# An antibody Fv against the strand surface of LSm8

The binder covered a surface of the U6 snRNA-associated Sm-like protein LSm8 built mostly from β-strands, with exposed hydrophobic side chains among charged ones. All structures and binding effects here were computed rather than measured, and could be mistaken.

Target: MTQTLESFINKVISVITGDGRNIVGLMKGFDQTINLVLEDSHERVFSEDAGVEQIPLGLYIVRGDNVAVIGELDEDLDKRLDFSKMKAPPLGPVWVHM

Starting Fv: VH: EVQLVESGGGVVQPGGSLRLSCVASGFTLGDSFINWVRQAPGKGLEWVAFVFFGFNLDYYAESVRGRFTISRDDSKNTVFLQMDSLRPEDTAIYYCAKIEIDDEDYRQNFALEHWGQGTLVTVSS VL: QSALTQPASVSGSPGQSITISCTGTSSDIGSRNSISWYRQHPGEAPKAIIFDVNKRPSGISNRFSGSKFGNTASLTISGLQAEDEADYYCAAYTSMSTVLFGGGTKVTVL

The predicted pose of the binder on its target:
């Protein structure tokens, strides 16, 4: 089933940017070029040496030309994750913007 | 250069109405994040309302909710603040201010970096 | 409603360092990085001097620095000069995408 951006409004979403960042936040709106407005957002930073670091961003705009993947966060599953134990190499650049 | 010029202030009786204008130049209004901030004489700053026109997002301070409305005229690059049911405590200099949105270093700057000169609203009998 | 708390006034002599505090709740300050500071000279519009807790807009002297610890943000002015005499306001974007200002601090240069 195809999910539109309107269905993400007021949902907690996870965004993968073109430069490989993972940004999570409450989506409040979007425009015709797929710029996204997120509230209470943070970046999840992966490393091989430490657990996932969550860097608060607050109110944050993701530029549409830097959006690679958008998905709704499963909050129940997410609460059960132990980020202090999750270690992975950071994602590199994913996509040249369309 | 970015400029904001407010107008439409004046003297009005309690219960009256006034419409403030904020004329923008040097940027596209429809993609901007505009705030109204007021300052009563001799007092501090108080946020009134904001709008991000490209996202159809608007919010109002509790003290003005239901009485004040933001609108725009894109052909004139102008933001309006319609103020109804005015009260003496609404007496203030009203500023429009623009948030600079910058993606340098993958960050967003949410400071009110561009302010107009303000327009005085006096509500008195 | 809830306002950010600032001291009403702070004074210092030329060349000294002064610090202005801005205290709020964990939801207004503690969990946020969207904290800014504004300087207002008499008869003028406010001017942004700090954003994102500790960043300076272009053209703002490095004598201005910001920090945050717990629920308190701080503005520090080093090498105090006469032109620093002004009113200073902190601000935070809340969880509802609104701007909450502190009550303001009058800085006097002795």

Numbering is sequential along each chain. Binder residues are marked heavy or light, and unmarked residues belong to the target. Each variant was made from, and compared with, the best design so far, called the template.

## 1. Heavy F110H and light S97G

Heavy F110 in CDR-H3 lay against target L59, Y60 and I61, while light S97 in CDR-L3 hydrogen-bonded to E39. Adding both substitutions was predicted to make no real difference, so the template stayed. The histidine touched L59 and hydrogen-bonded to its backbone, perhaps offsetting lost contacts, and the glycine only grazed L59.

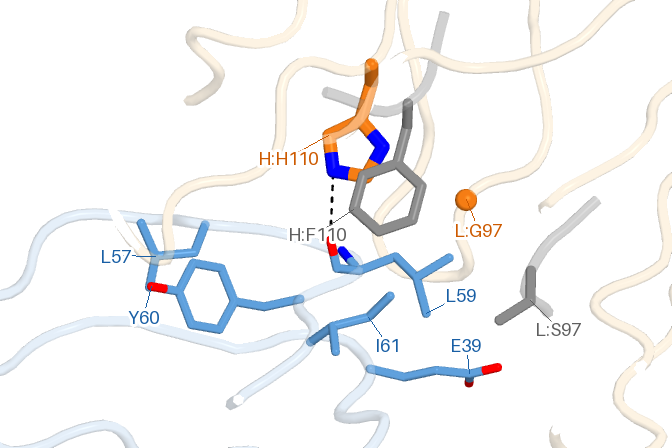
Heavy F110H and light S97G near target E39, L59, Y60 and I61, with old side chains gray, new ones orange and target residues blue. In every panel, a dashed line is a polar contact in that particular model; the text counts only contacts that most of the models share.

## 2. Heavy Y106R and light S97G

Heavy Y106 in CDR-H3 rested on D19 and R21, with backbone hydrogen bonds to R21 and Y60; light S97 bonded to E39. The computed verdict was improved binding, and this became the template. The arginine kept the R21 bond and formed a salt bridge with E43, while light S95 gained a backbone bond to L59. These gains may have outweighed the like charge of R21 and a lost heavy D103 bridge to R63, though neither substitution was tested alone.

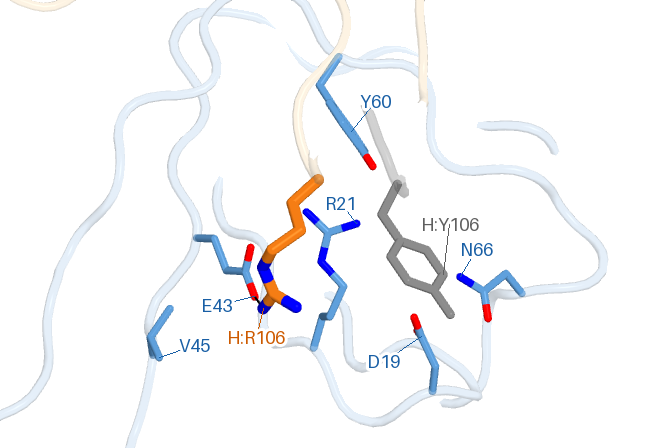
Heavy Y106R with target D19, R21, E43 and Y60.

## 3. Heavy F33Y/G54D/F55Y/I101Q

Heavy F55 in CDR-H2 covered F30, D31, N35, L36 and V37, and heavy G54 skirted D31. Heavy F33 in CDR-H1 contacted I61, which heavy I101 just reached. Against the template, this variant lost heavily on predicted affinity. No reliable pose emerged. An aspartate beside D31 and added polarity over hydrophobic surface were both plausible causes.

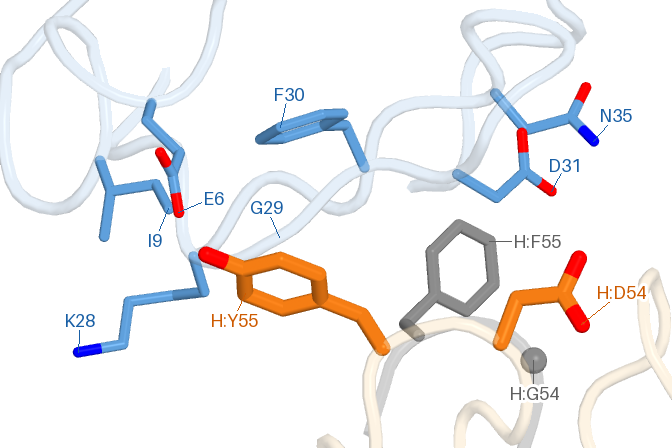
Heavy F55Y/G54D with target F30, D31 and N35.

## 4. Heavy R106L

Heavy R106 bridged to E43 and made a backbone bond with R21. Following R106L, the target was expected to be bound less well. Leucine lay against R21 and E43 and made a backbone bond with Y60, but could not pair with a charge, which probably explained part of the loss.

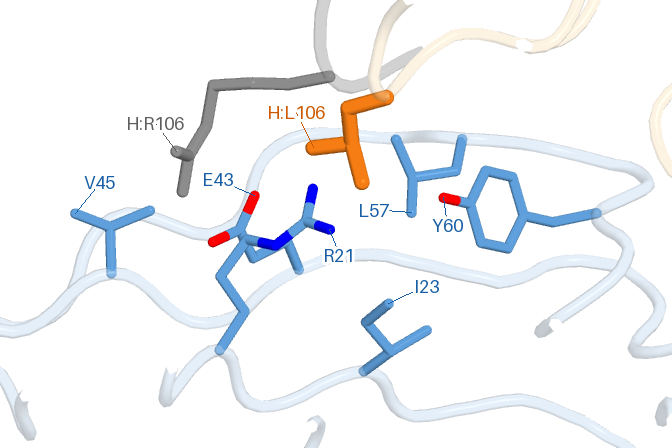
Heavy R106L with target R21, E43 and Y60.

## 5. Heavy F55I/I101W/Q108L/F110E

Heavy F55 covered the patch around V37, heavy I101 grazed I61, and heavy F110 contacted L59. Heavy Q108 lay along Y60 and I61, hydrogen-bonding to the I61 backbone. With these substitutions in place, modelled binding was far weaker. The complex could not be placed with confidence. Removing aromatic rings and a hydrogen-bonding amide together may have stripped too much from the interface.

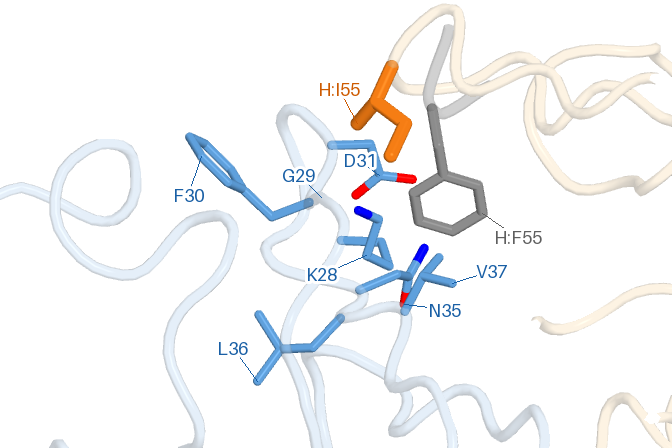
Heavy F55I with target F30, D31, N35, L36 and V37.

## 6. Heavy F52Y/I101V/F110I and light S95L

Heavy F52 in CDR-H2 sat on V37 and L59, heavy I101 near I61, and heavy F110 on L59. Light S95 touched D40 and made backbone-to-backbone bonds with D40 and L59. Adding these substitutions was predicted to weaken binding. The pose shifted: the tyrosine met I61, the valine and isoleucine found no stable contact, and the leucine held D40 but lost L59. A looser hold around L59 was one possible cause.

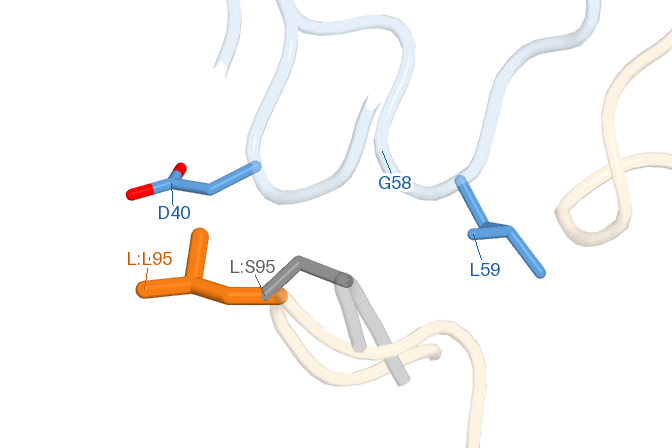
Light S95L with target D40, G58 and L59.

## 7. Heavy F33I/F55W/R106G/R107Y

Heavy F33 touched I61, heavy F55 the V37 patch, heavy R106 both R21 and E43, and heavy R107 target L57. The computed verdict was worsened binding. The tyrosine reached I55 and L57, but the isoleucine only brushed I61, the glycine kept just the R21 backbone bond, and the tryptophan had no lasting contact. Losing the packed ring and the salt bridge could each have contributed.

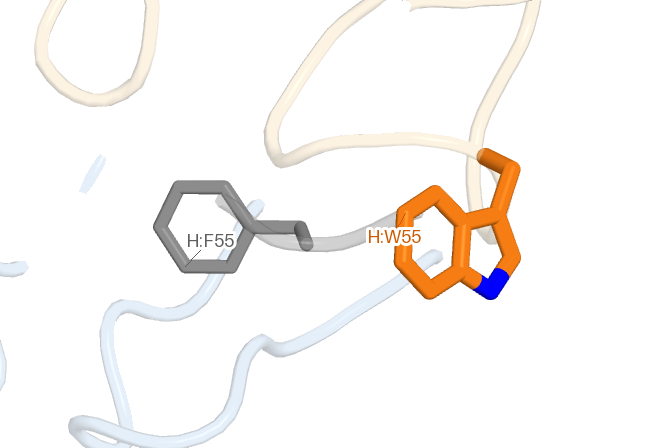
Heavy F55W, with the old binder laid onto the new pose and no target residue close enough to draw.

## 8. Light S95D

Light S95 touched D40 and bonded through its backbone to D40 and L59. Against the template, this variant roughly tied on predicted affinity and was not kept. Aspartate retained the D40 bond and added contact with G58, which perhaps balanced losing the L59 bond and bringing like charges together.

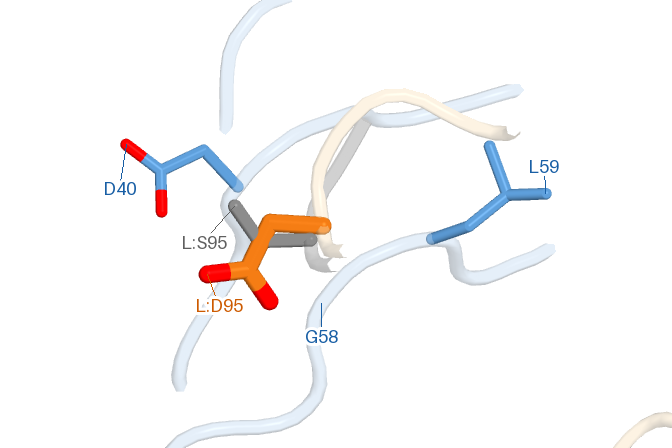
Light S95D with target D40, G58 and L59.

## 9. Heavy Q108I

Heavy Q108 packed along Y60 and I61 and hydrogen-bonded to the I61 backbone. Following Q108I, the target was expected to be held less tightly. Isoleucine contacted L59 and I61 without that bond, and heavy R106 lost its bonds to R21 and E43, although heavy D103 regained R63. The amide probably helped position CDR-H3 on the strand.

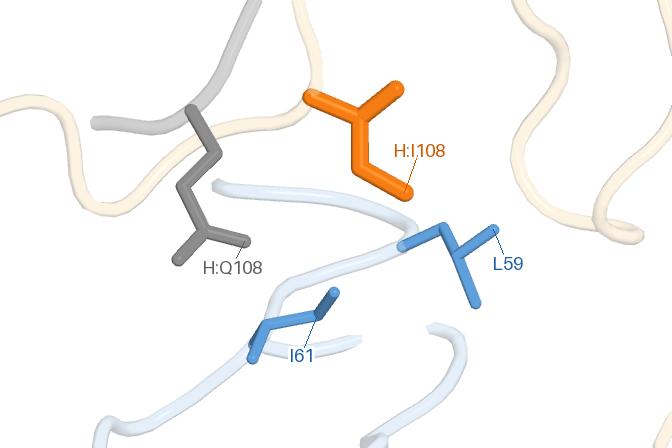
Heavy Q108I with target L59 and I61, the old binder laid onto the new pose.

## 10. Heavy F52T/Y59I/Q108I and light G97R

Heavy F52 sat on V37 and L59, heavy Y59 in CDR-H2 hydrogen-bonded to E39, heavy Q108 bonded to I61, and light G97 grazed L59. With these substitutions in place, predicted binding was much weaker. There was no dependable pose to inspect. Heavy Q108I had been unfavorable alone, and the others may have compounded it.

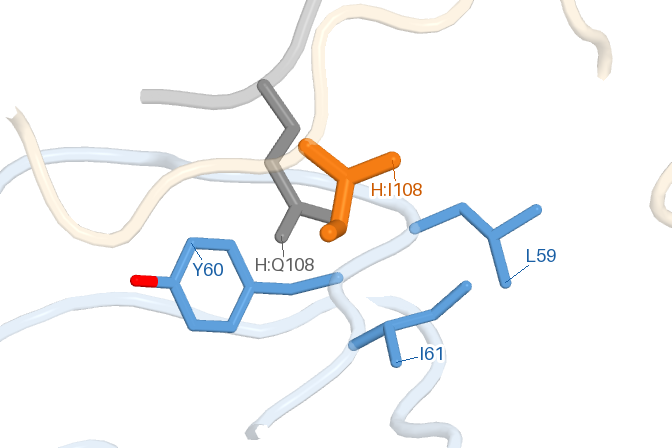
Heavy Q108I with target L59, Y60 and I61.

## 11. Heavy G54K

Heavy G54 made only marginal contact with D31. Adding G54K was predicted to tighten binding, and the variant became the template. Lysine lay against D31 and formed a salt bridge with it, the likely source of the gain. Nearby, heavy F33 moved from I61 to L59, and heavy F52 picked up I61.

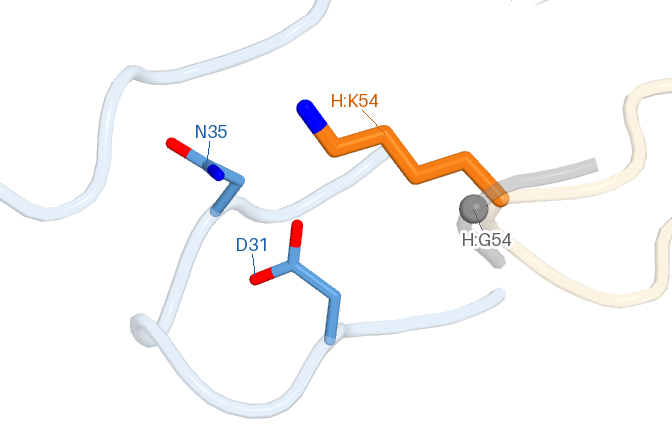
Heavy G54K with target D31 and N35.

## 12. Light G97L

Light G97 was just within reach of L59. The computed verdict on leucine here was sharply worsened binding. It contacted E39 and L59, but light M96 lost E39, and light S95 lost its D40 packing and L59 backbone bond. The bulk seemed to displace CDR-L3 from a spot that had accommodated serine and glycine.

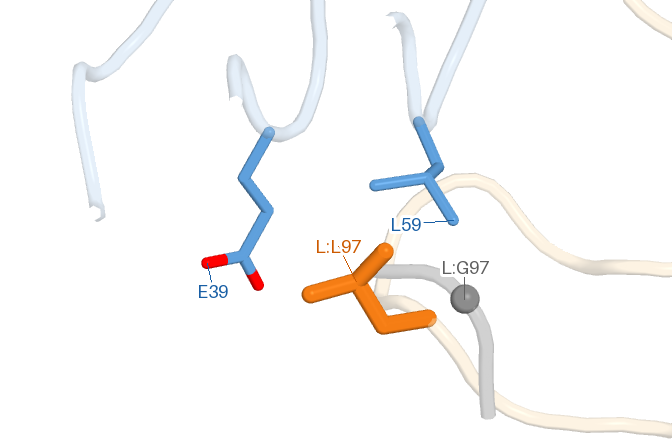
Light G97L with target E39 and L59.

## 13. Heavy R106L

In the template carrying heavy K54, heavy R106 still bridged to E43 and also packed against and bonded to R21. Against that template, the variant lost by a wide margin on predicted affinity. Leucine ended up on I61 and R63, and heavy Q108 left Y60, suggesting that the arginine had helped anchor the loop.

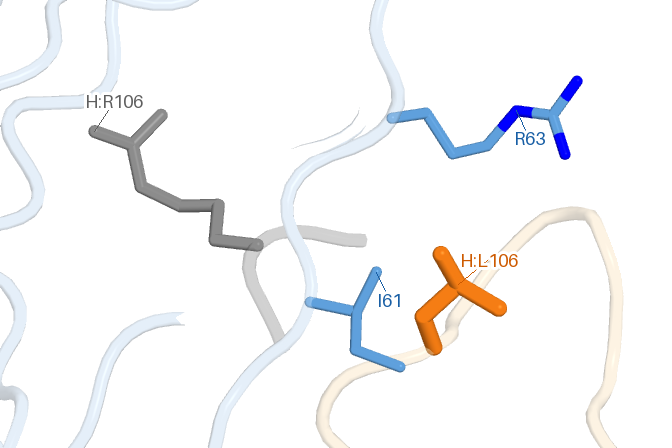
Heavy R106L with target I61 and R63, the old binder laid onto the new pose.

## 14. Heavy D58E and light G30A/S31V/R32K

Light S31 in CDR-L1 brushed P56; the other replaced residues had no persistent target contact. Following these substitutions, the target was expected to be bound better, and all were carried forward. Only the valine made a steady contact, against P56. Heavy R107 also reached I55, while heavy R106 exchanged E43 for D19 as its salt-bridge partner. Extra hydrophobic packing was a plausible reason, but no substitution was isolated.

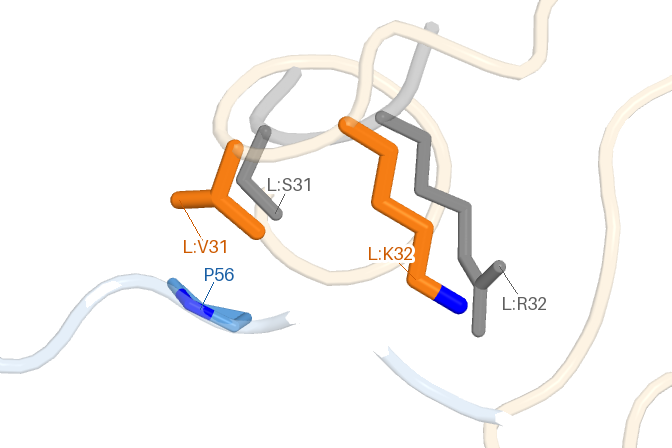
Light S31V/R32K with target P56.

## 15. Heavy F55Y/R106L/N109Y and light I35V

Heavy F55 spanned the V37 patch and I61, and heavy R106 engaged D19 and R21. Heavy N109 and light I35 had no stable contacts. With these substitutions in place, modelled binding was far weaker. The pose shifted, and heavy Y55 hydrogen-bonded to D31 but lost N35, L36 and I61. The leucine moved to R63, and the other new residues stayed clear of the target. Heavy R106L, already unfavorable alone, probably contributed.

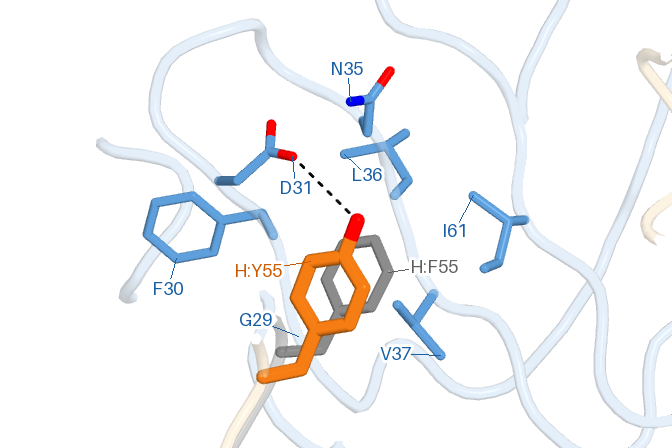
Heavy F55Y with target F30, D31, V37 and I61.

## What this target wants from a binder

Variant 14 was the best overall, with a confidently modelled interface and far better predicted binding than the start. It carried heavy G54K/D58E/Y106R and light G30A/S31V/R32K/S97G.

Final Fv: VH: EVQLVESGGGVVQPGGSLRLSCVASGFTLGDSFINWVRQAPGKGLEWVAFVFFKFNLEYYAESVRGRFTISRDDSKNTVFLQMDSLRPEDTAIYYCAKIEIDDEDRRQNFALEHWGQGTLVTVSS VL: QSALTQPASVSGSPGQSITISCTGTSSDIAVKNSISWYRQHPGEAPKAIIFDVNKRPSGISNRFSGSKFGNTASLTISGLQAEDEADYYCAAYTSMGTVLFGGGTKVTVL

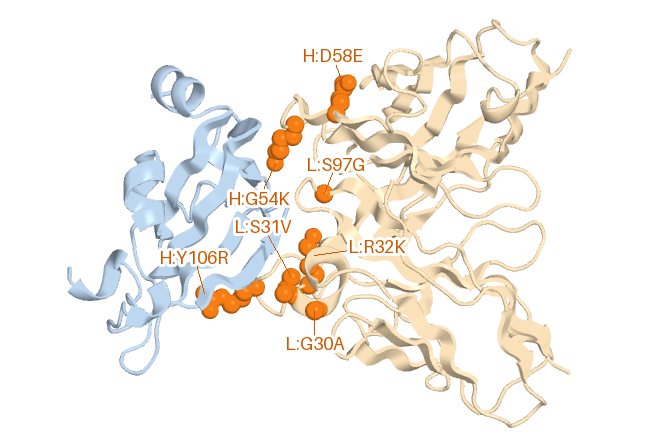
The final complex, with the target pale blue, the binder pale orange and side chains that differ from the start as orange spheres.

The predictions favored aromatic cover over target V37, L59 and I61, supplied by phenylalanines at heavy 33, 52, 55 and 110. These were changed only in combinations, and histidine was tolerated at heavy 110 in one of them. Around that center, the favored side chains were lysine at heavy 54 for D31, arginine at heavy 106 for D19 or E43, and glutamine at heavy 108 for the I61 backbone. Heavy Y59 bonded to E39, light S95 paired with the D40 and L59 backbone, and light V31 and heavy R107 covered I55 to L57.

The predictions disfavored trading the polar side chains at heavy 106 or 108 for aliphatic ones, and putting bulk at light 97. Every variant that replaced heavy F55 also fared worse, though always with other substitutions present.